Substitutions in a minibinder against a Pirellulaceae deaminase

The target was a CMP/dCMP-type deaminase domain-containing protein from Pirellulaceae, possibly represented by just one domain.

Target sequence: MKVENAEWRMKFAIQAAEIGIALGQSPFGAAIFSENGDALAIVHNRVKSDIDPSGHAEVIAIRTACAKLGQTSLAGCELVSTCEPCPMCASAIVFSGIRSVVFGASVQDAKRAGFDQLQLPATLIFDECPEMFQLRGGILVNQCVQLFERNS

Starting minibinder, 64 residues: DEEEEEEALMYIAKMFHYYRKLRDEGGNGTDFEEIVKYFDESEREKVKKYFDAFLEFIKKVFEQ

Here is the predicted structure of the unmutated complex.
Amino acid sequence: MKVENAEWRMKFAIQAAEIGIALGQSPFGAAIFSENGDALAIVHNRVKSDIDPSGHAEVIAIRTACAKLGQTSLAGCELVSTCEPCPMCASAIVFSGIRSVVFGASVQDAKRAGFDQLQLPATLIFDECPEMFQLRGGILVNQCVQLFERNS
Amino acid sequence: DEEEEEEALMYIAKMFHYYRKLRDEGGNGTDFEEIVKYFDESEREKVKKYFDAFLEFIKKVFEQ
Repeated sequence: MKVENAEWRMKFAIQAAEIGIALGQSPFGAAIFSENGDALAIVHNRVKSDIDPSGHAEVIAIRTACAKLGQTSLAGCELVSTCEPCPMCASAIVFSGIRSVVFGASVQDAKRAGFDQLQLPATLIFDECPEMFQLRGGILVNQCVQLFERNS
Repeated sequence: DEEEEEEALMYIAKMFHYYRKLRDEGGNGTDFEEIVKYFDESEREKVKKYFDAFLEFIKKVFEQ
């Protein structure tokens, strides 16, 4: 039985977000998988717990994966985020060398739920990169949007 | 314990990766000894600790 990688990878990002919600964090999760498919990071937003306004799930995931590999490049890896990366996170993704990105909820979904961040689509940043990005949105979108309803 | 929940997720994801490889190769991806071969010996106790949770993850996957 074949299972679509994006859906299973998103389930892990969603579970990370749920852990963060239980800890009082904003409802965002991210994961990074190596080129050969091994998990390098499965993390949640840590803005509140780390007292770090840049501590979005995607940034934490990049830091975690780089630390595990002992290098600054994540070329060949895939990043999965429960929500479309904001411009800060999209830029961090570009600098990390990641060129495969999957997300669930859009920036519009987050805005409707009261998470009024920068309302720029991730493509505005990724399209400035000379290398081609593989970008897929809407993966398990209903489950990703439900995370916003569970935010306490 | 929140650190334990995060650790469990990482091990379950790693075991799921090797489960898929074993299935593609005709092996038994739900057998502990087949899965644990992909990990360092130093990780054997943690793989053992989270193996039942991994099996529950697999079961839920096939029930959907």

The target's site included a helical face running from W8 to L23, the N36–A39 loop and the following strand from L40 to H44. The binder began with its first helix across this surface and its third helix and C-terminus near target W8, K11 and F12. All structures and binding changes here were model predictions, not experimental observations.

The E5->L/A13->D/R20->K/F57->Y substitutions were predicted to compromise affinity severely relative to the starting design. Binder A13 and F57 had rested against target F12, E5 against target I19, and R20 had hydrogen-bonded to target N5. No reliable pose emerged. Aspartate beside an aromatic ring may have been costly, but no single change could be blamed.

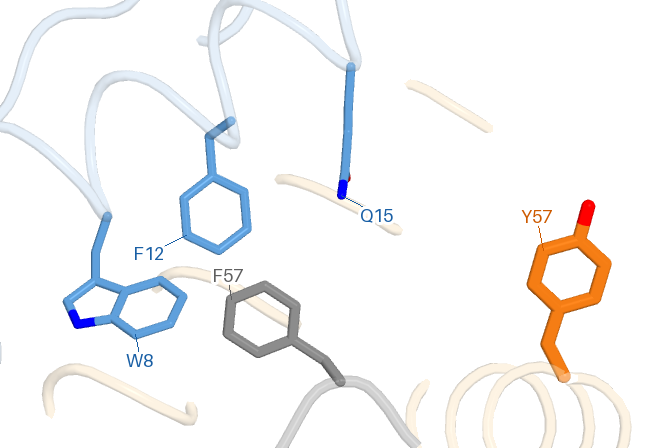
F57->Y overlaid on the earlier pose near target W8, F12 and Q15, with the old side chain gray, the new one orange and target residues blue. Dashes in these pictures mark polar contacts in a single prediction; only those that persist from model to model count as bonds in the text.

Binding was next assessed for E5->M, which was predicted to bind about as strongly as the running best, still the starting design. Methionine lay against target I19 just as glutamate had, so this first-helix position seemed not to need a charge.

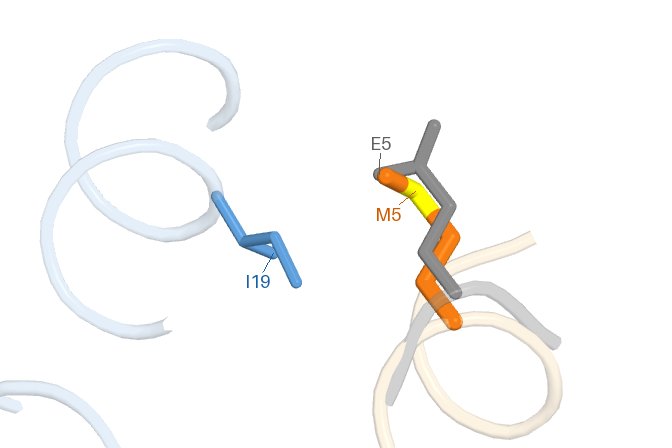
E5->M beside target I19.

Checked F57->T in silico; it looked like a downgrade. The third-helix phenylalanine had covered target F12, whereas threonine only grazed target Q15. Binder F16 picked up contact with target F12, but binder K14 lost its bonds to target D38 and A39. A short polar side chain was probably a poor replacement for the ring.

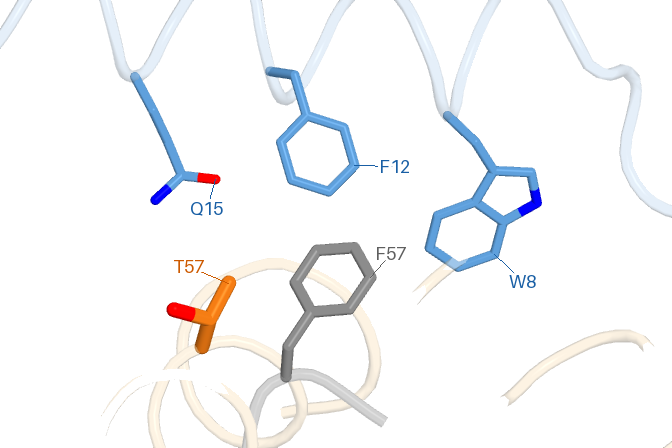
F57->T with target W8, F12 and Q15.

The I12->F variant was expected to bind far more avidly than the running best. Both side chains at this first-helix position touched target F12, but a ring plausibly offered a broader surface. Binder F16 now also reached target F12, F57 met target Q15, and the V61 backbone hydrogen-bonded to target K11. Binder K14 gave up its bonds to the target loop, and H17 its packing against target G37. This variant became the running best.

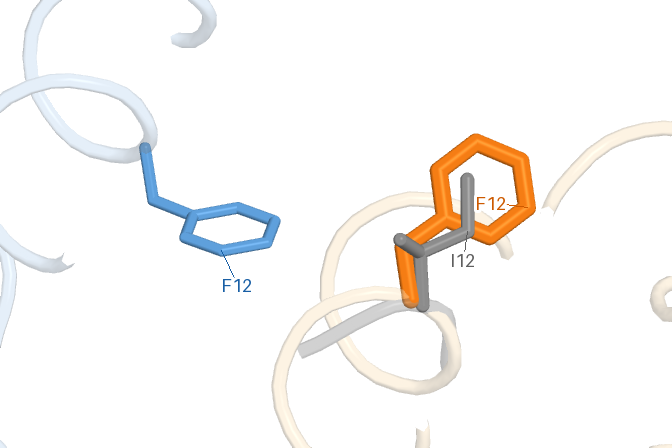
Binder I12->F beside target F12.

The L9->V/F16->L/F57->L/F62->R substitutions sharply compromised predicted affinity. Binder L9 had nestled among target F12, Q15, A16 and I42, while the replaced phenylalanines had covered target W8, K11, F12 and Q15. The variant could not be placed with confidence, perhaps because so much nonpolar surface went at once.

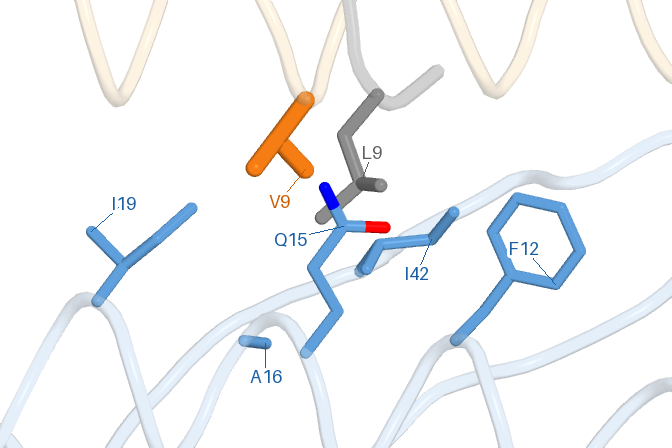
L9->V among target F12, Q15, A16, I19 and I42.

When E2->S was assessed, it was computed to bind about as strongly as the running best. Near the binder's N-terminus, glutamate had leaned on target L23, and serine found no lasting partner. Binder K14 and H17 regained contacts with target A39 and G37, respectively. The L23 contact appeared dispensable, and E2 was kept.

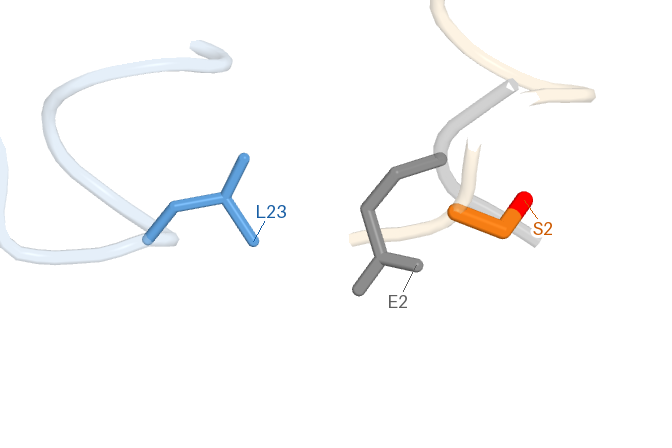
E2->S near target L23.

Checked F12->W/A13->R/F16->N/F57->Y in silico; it looked like a major downgrade. All the original binder residues had touched target F12, and F16 had also covered target W8. No dependable pose remained. Added bulk and polarity around the target's rings may have disrupted the fit, though the individual effects were unresolved.

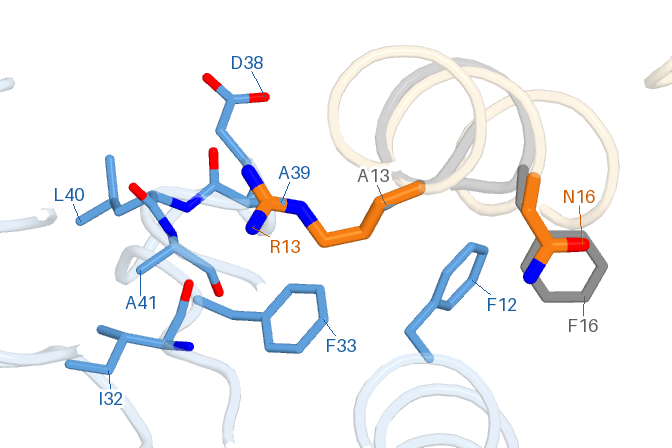
A13->R/F16->N overlaid on the earlier pose, with target F12, I32, F33 and D38 through A41.

The K48->R variant was predicted to bind about as well as the running best. Neither side chain at this third-helix position held a contact with the target, and the exchange preserved the positive charge. It was not carried forward.

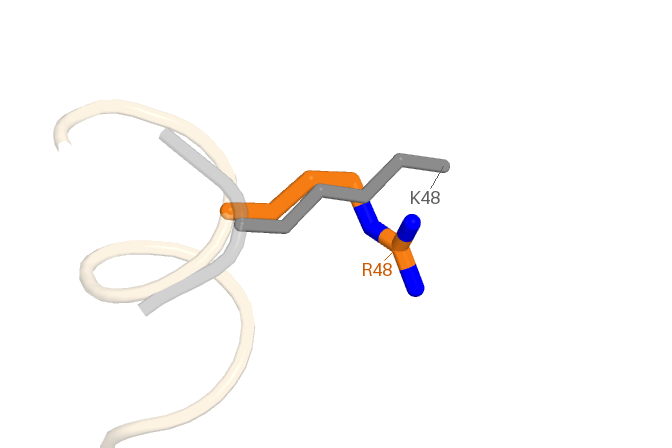
K48->R, with no target residue close enough to be drawn.

The L9->R substitution was predicted to cut affinity drastically. Leucine in the binder's first helix had bridged target F12, Q15 and A16 on the helix and I42 on the strand. With arginine there was no credible pose. This largely nonpolar patch probably could not accommodate a long, charged side chain that needs water or polar partners.

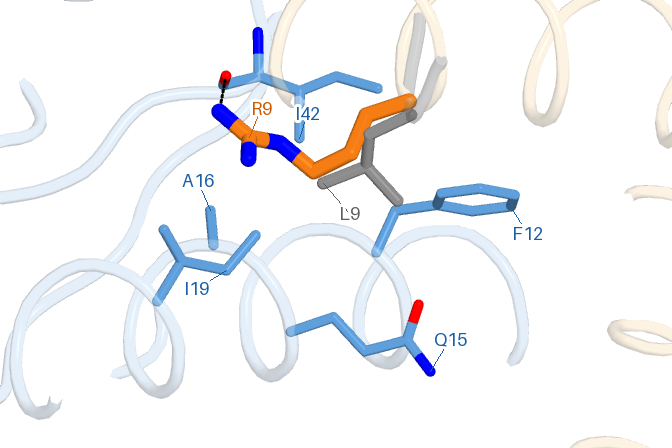
L9->R among target F12, Q15, A16, I19 and I42.

Binding was assessed for F62->H, and it was expected to be much weaker than that of the running best. Phenylalanine near the end of the third helix had lain against target W8 and K11, whereas histidine kept no stable contact. The hydrogen bond from the binder's V61 backbone to target K11 also disappeared, although binder E5 and H17 gained packing elsewhere. A smaller, more polar ring seemed unable to anchor this end.

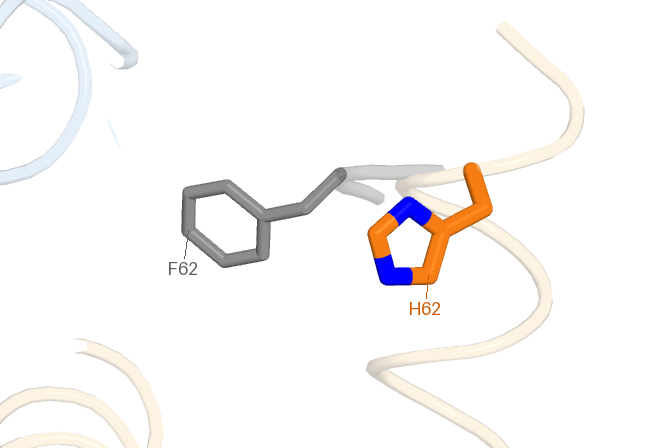
F62->H with the old binder overlaid on the new pose and no target residue close enough to be drawn.

Checked E5->Y/A13->I/K14->F/R20->H in silico; it looked like a steep downgrade. Binder E5 and K14 had only brushed target I19 and D38, A13 had sat against target F12, and R20 had engaged target N5 and W8. The model found no convincing pose. Crowding along the first helix was possible, but could not be pinned on one substitution.

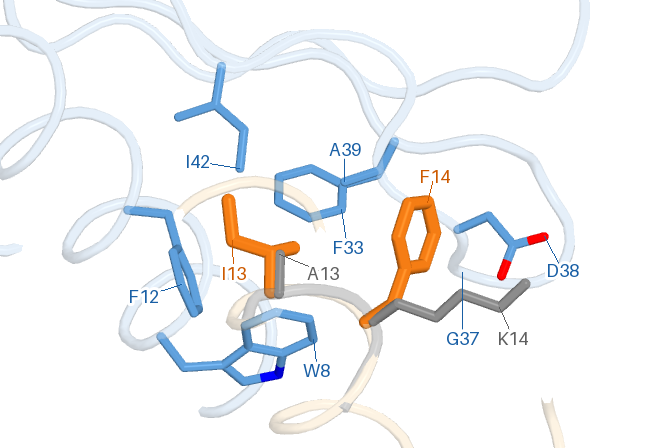
A13->I/K14->F overlaid on the earlier pose, with target W8, F12, F33, G37, D38, A39 and I42.

The L9->Q/F16->N/R20->H/F62->M variant was expected to bind far less avidly than the running best. Polar amides replaced binder L9, between the target's helix and strand, and F16, against target W8 and F12. The other changes replaced further partners of target W8. The pose became uncertain, consistent with a need for nonpolar packing across this face.

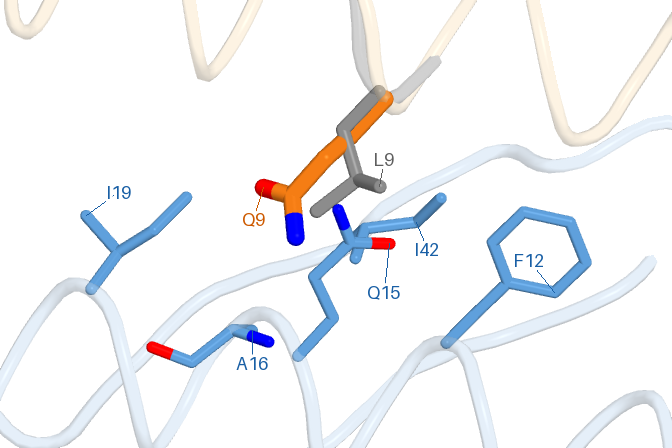
L9->Q among target F12, Q15, A16, I19 and I42.

The R20->Q substitution boosted predicted affinity. Arginine in the first helix had hydrogen-bonded to target N5 and rested on target W8, while the shorter, neutral glutamine merely skimmed W8. These contacts did not explain the gain, though they suggested that the hydrogen bond was expendable. The variant became the running best, carrying I12->F/R20->Q.

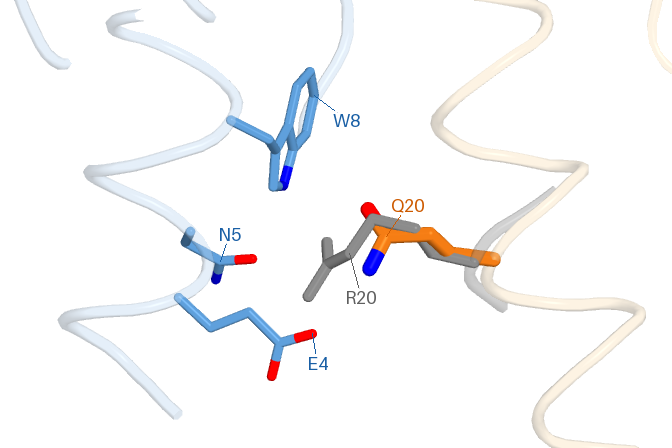
R20->Q near target E4, N5 and W8.

On assessment, M10->L/A13->F/F16->Y/F62->H was predicted to bind much less strongly than the running best. Binder L10 kept most of methionine's contacts but missed target L40, F13 extended to target F33 and A39, and Y16 added a hydrogen bond to target W8. Binder H62 hardly reached W8, where phenylalanine had covered target W8, K11 and F12. Binder K60 gained bonds to target Q15 and E18, while E6 lost its hydrogen bond to target H44 and L9 its contact with target F12. F62->H had been damaging alone and was a likely contributor.

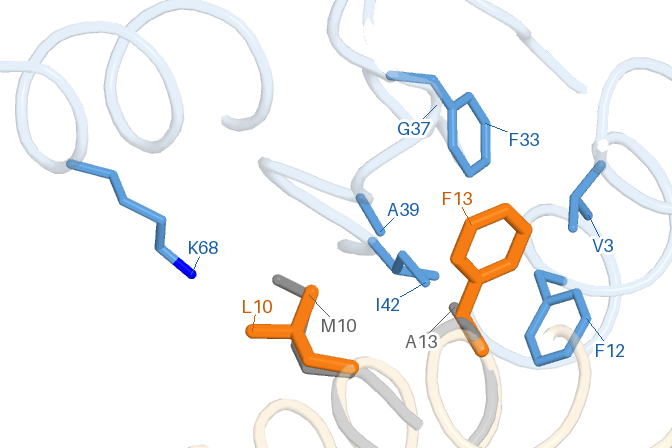
A13->F/M10->L with target V3, F12, F33, G37, A39, I42 and K68.

Checked E5->A/H17->K/E43->K/Q64->I in silico; it looked like an upgrade. Binder H17 had by then only skirted target N36 and G37. Lysine hydrogen-bonded to the N36 backbone, lay against G37 and formed a salt bridge with target D38. Binder A5 settled against target I19, which glutamate had only grazed, while binder positions 43 and 64 made no persistent contact before or after. A flexible positive side chain plausibly suited the acidic loop, but its contribution was not isolated. All four substitutions entered the running best.

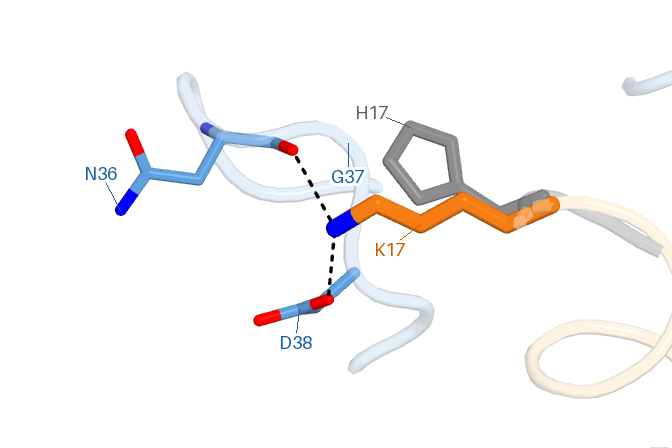
H17->K beside target N36, G37 and D38.

The A13->F variant was predicted to bind less avidly than the running best. The new ring kept alanine's contact with target F12 and added target F33 and A39, but binder K17 no longer lay against target G37. Despite touching more of the target, the bulkier side chain may have kept the first helix from seating closely.

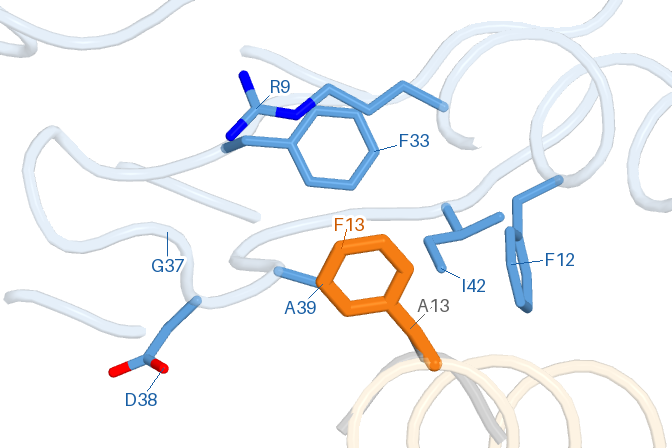
A13->F with target R9, F12, F33, G37, D38, A39 and I42.

The F16->W substitution left predicted affinity essentially unchanged. Tryptophan met target W8 and F12 as phenylalanine had, while binder L9 lost contact with target F12. The position apparently had room for a larger aromatic without profiting from it, and F16 stayed.

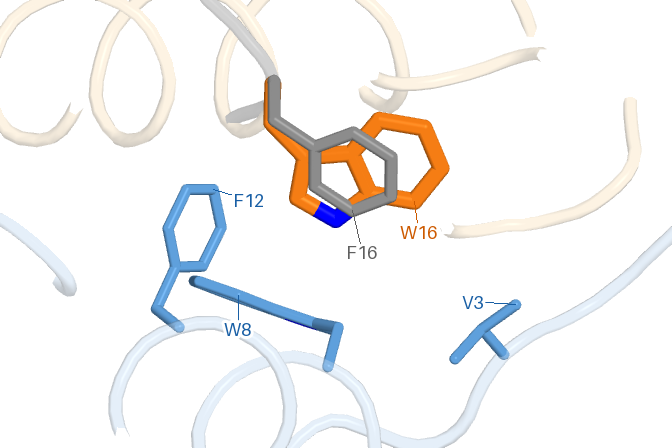
F16->W with target V3, W8 and F12.

Binding was assessed for binder F12->L, which was predicted to bind less strongly than the running best. Leucine still touched target F12, but binder L9 lost that residue, F62 lost target W8, and the V61 backbone lost its hydrogen bond to target K11. Binder Q20, F57 and V61 gained packing against target W8, K11 and V3, respectively. Together with the earlier isoleucine comparison, this suggested that a ring here supported the surrounding interface better than a branched aliphatic chain.

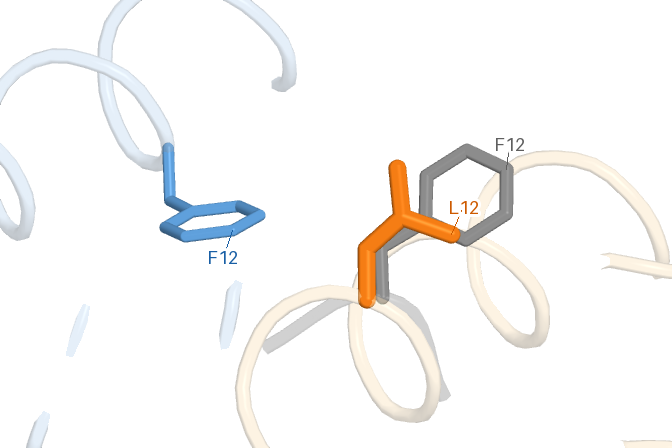
Binder F12->L beside target F12.

Checked E6->K/L9->F/A13->V/V61->G in silico; it looked like a large downgrade. Binder E6 had hydrogen-bonded to target H44 and paired with target R46, so lysine reversed a complementary charge. Binder L9 and A13, both against target F12, grew bulkier, and glycine removed the side chain that had lain against target K11 and Q15. No trustworthy pose resulted, and any of these changes could have contributed.

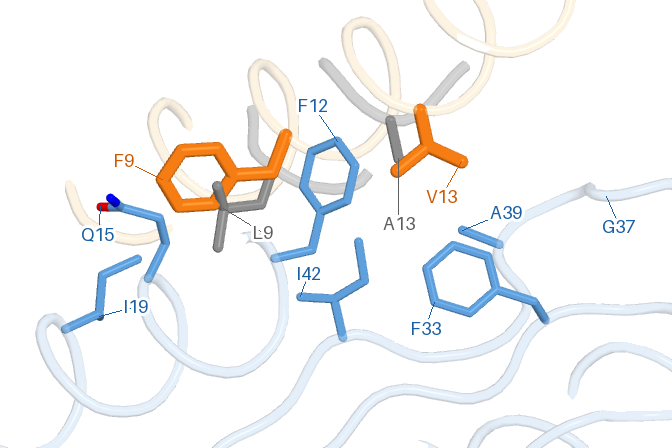
L9->F/A13->V with target F12, Q15, I19, F33, G37, A39 and I42.

The best design overall carried E5->A/I12->F/H17->K/R20->Q/E43->K/Q64->I. It had a confidently modelled interface and was predicted to bind far better than the starting design.

Final sequence: DEEEAEEALMYFAKMFKYYQKLRDEGGNGTDFEEIVKYFDESKREKVKKYFDAFLEFIKKVFEI

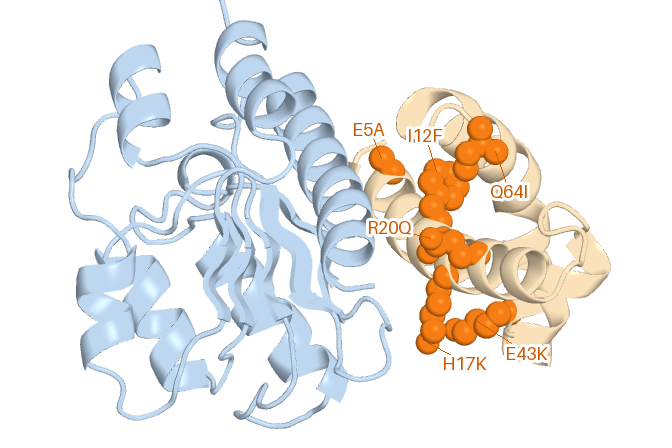
The whole final complex, with the target pale blue, the binder pale orange and side chains that differ from the start as orange spheres.

The predictions favored a binder that covered target W8 and F12 with close nonpolar packing. Single substitutions supported phenylalanine at binder positions 12, 57 and 62, while position 16 accepted phenylalanine or tryptophan. Leucine at binder position 9 fitted between the target's helix and I42, and alanine at 13 did better than phenylalanine. Binder M10 lay along target A39 through I42, and V61 met target K11 and Q15, though neither was varied alone.

Around that core, the favored design paired binder E2 and E6 with target H44 and R46, and binder K17 with the target's N36–D38 loop. The individual worth of E6 and K17 remained untested even in the model, and E2 had been replaceable earlier. Binder position 20 favored glutamine over arginine, while 5 and 48 tolerated change. The predictions argued against arginine at binder position 9, a large ring at 13, an aliphatic side chain at 12, and smaller, more polar residues at 57 and 62.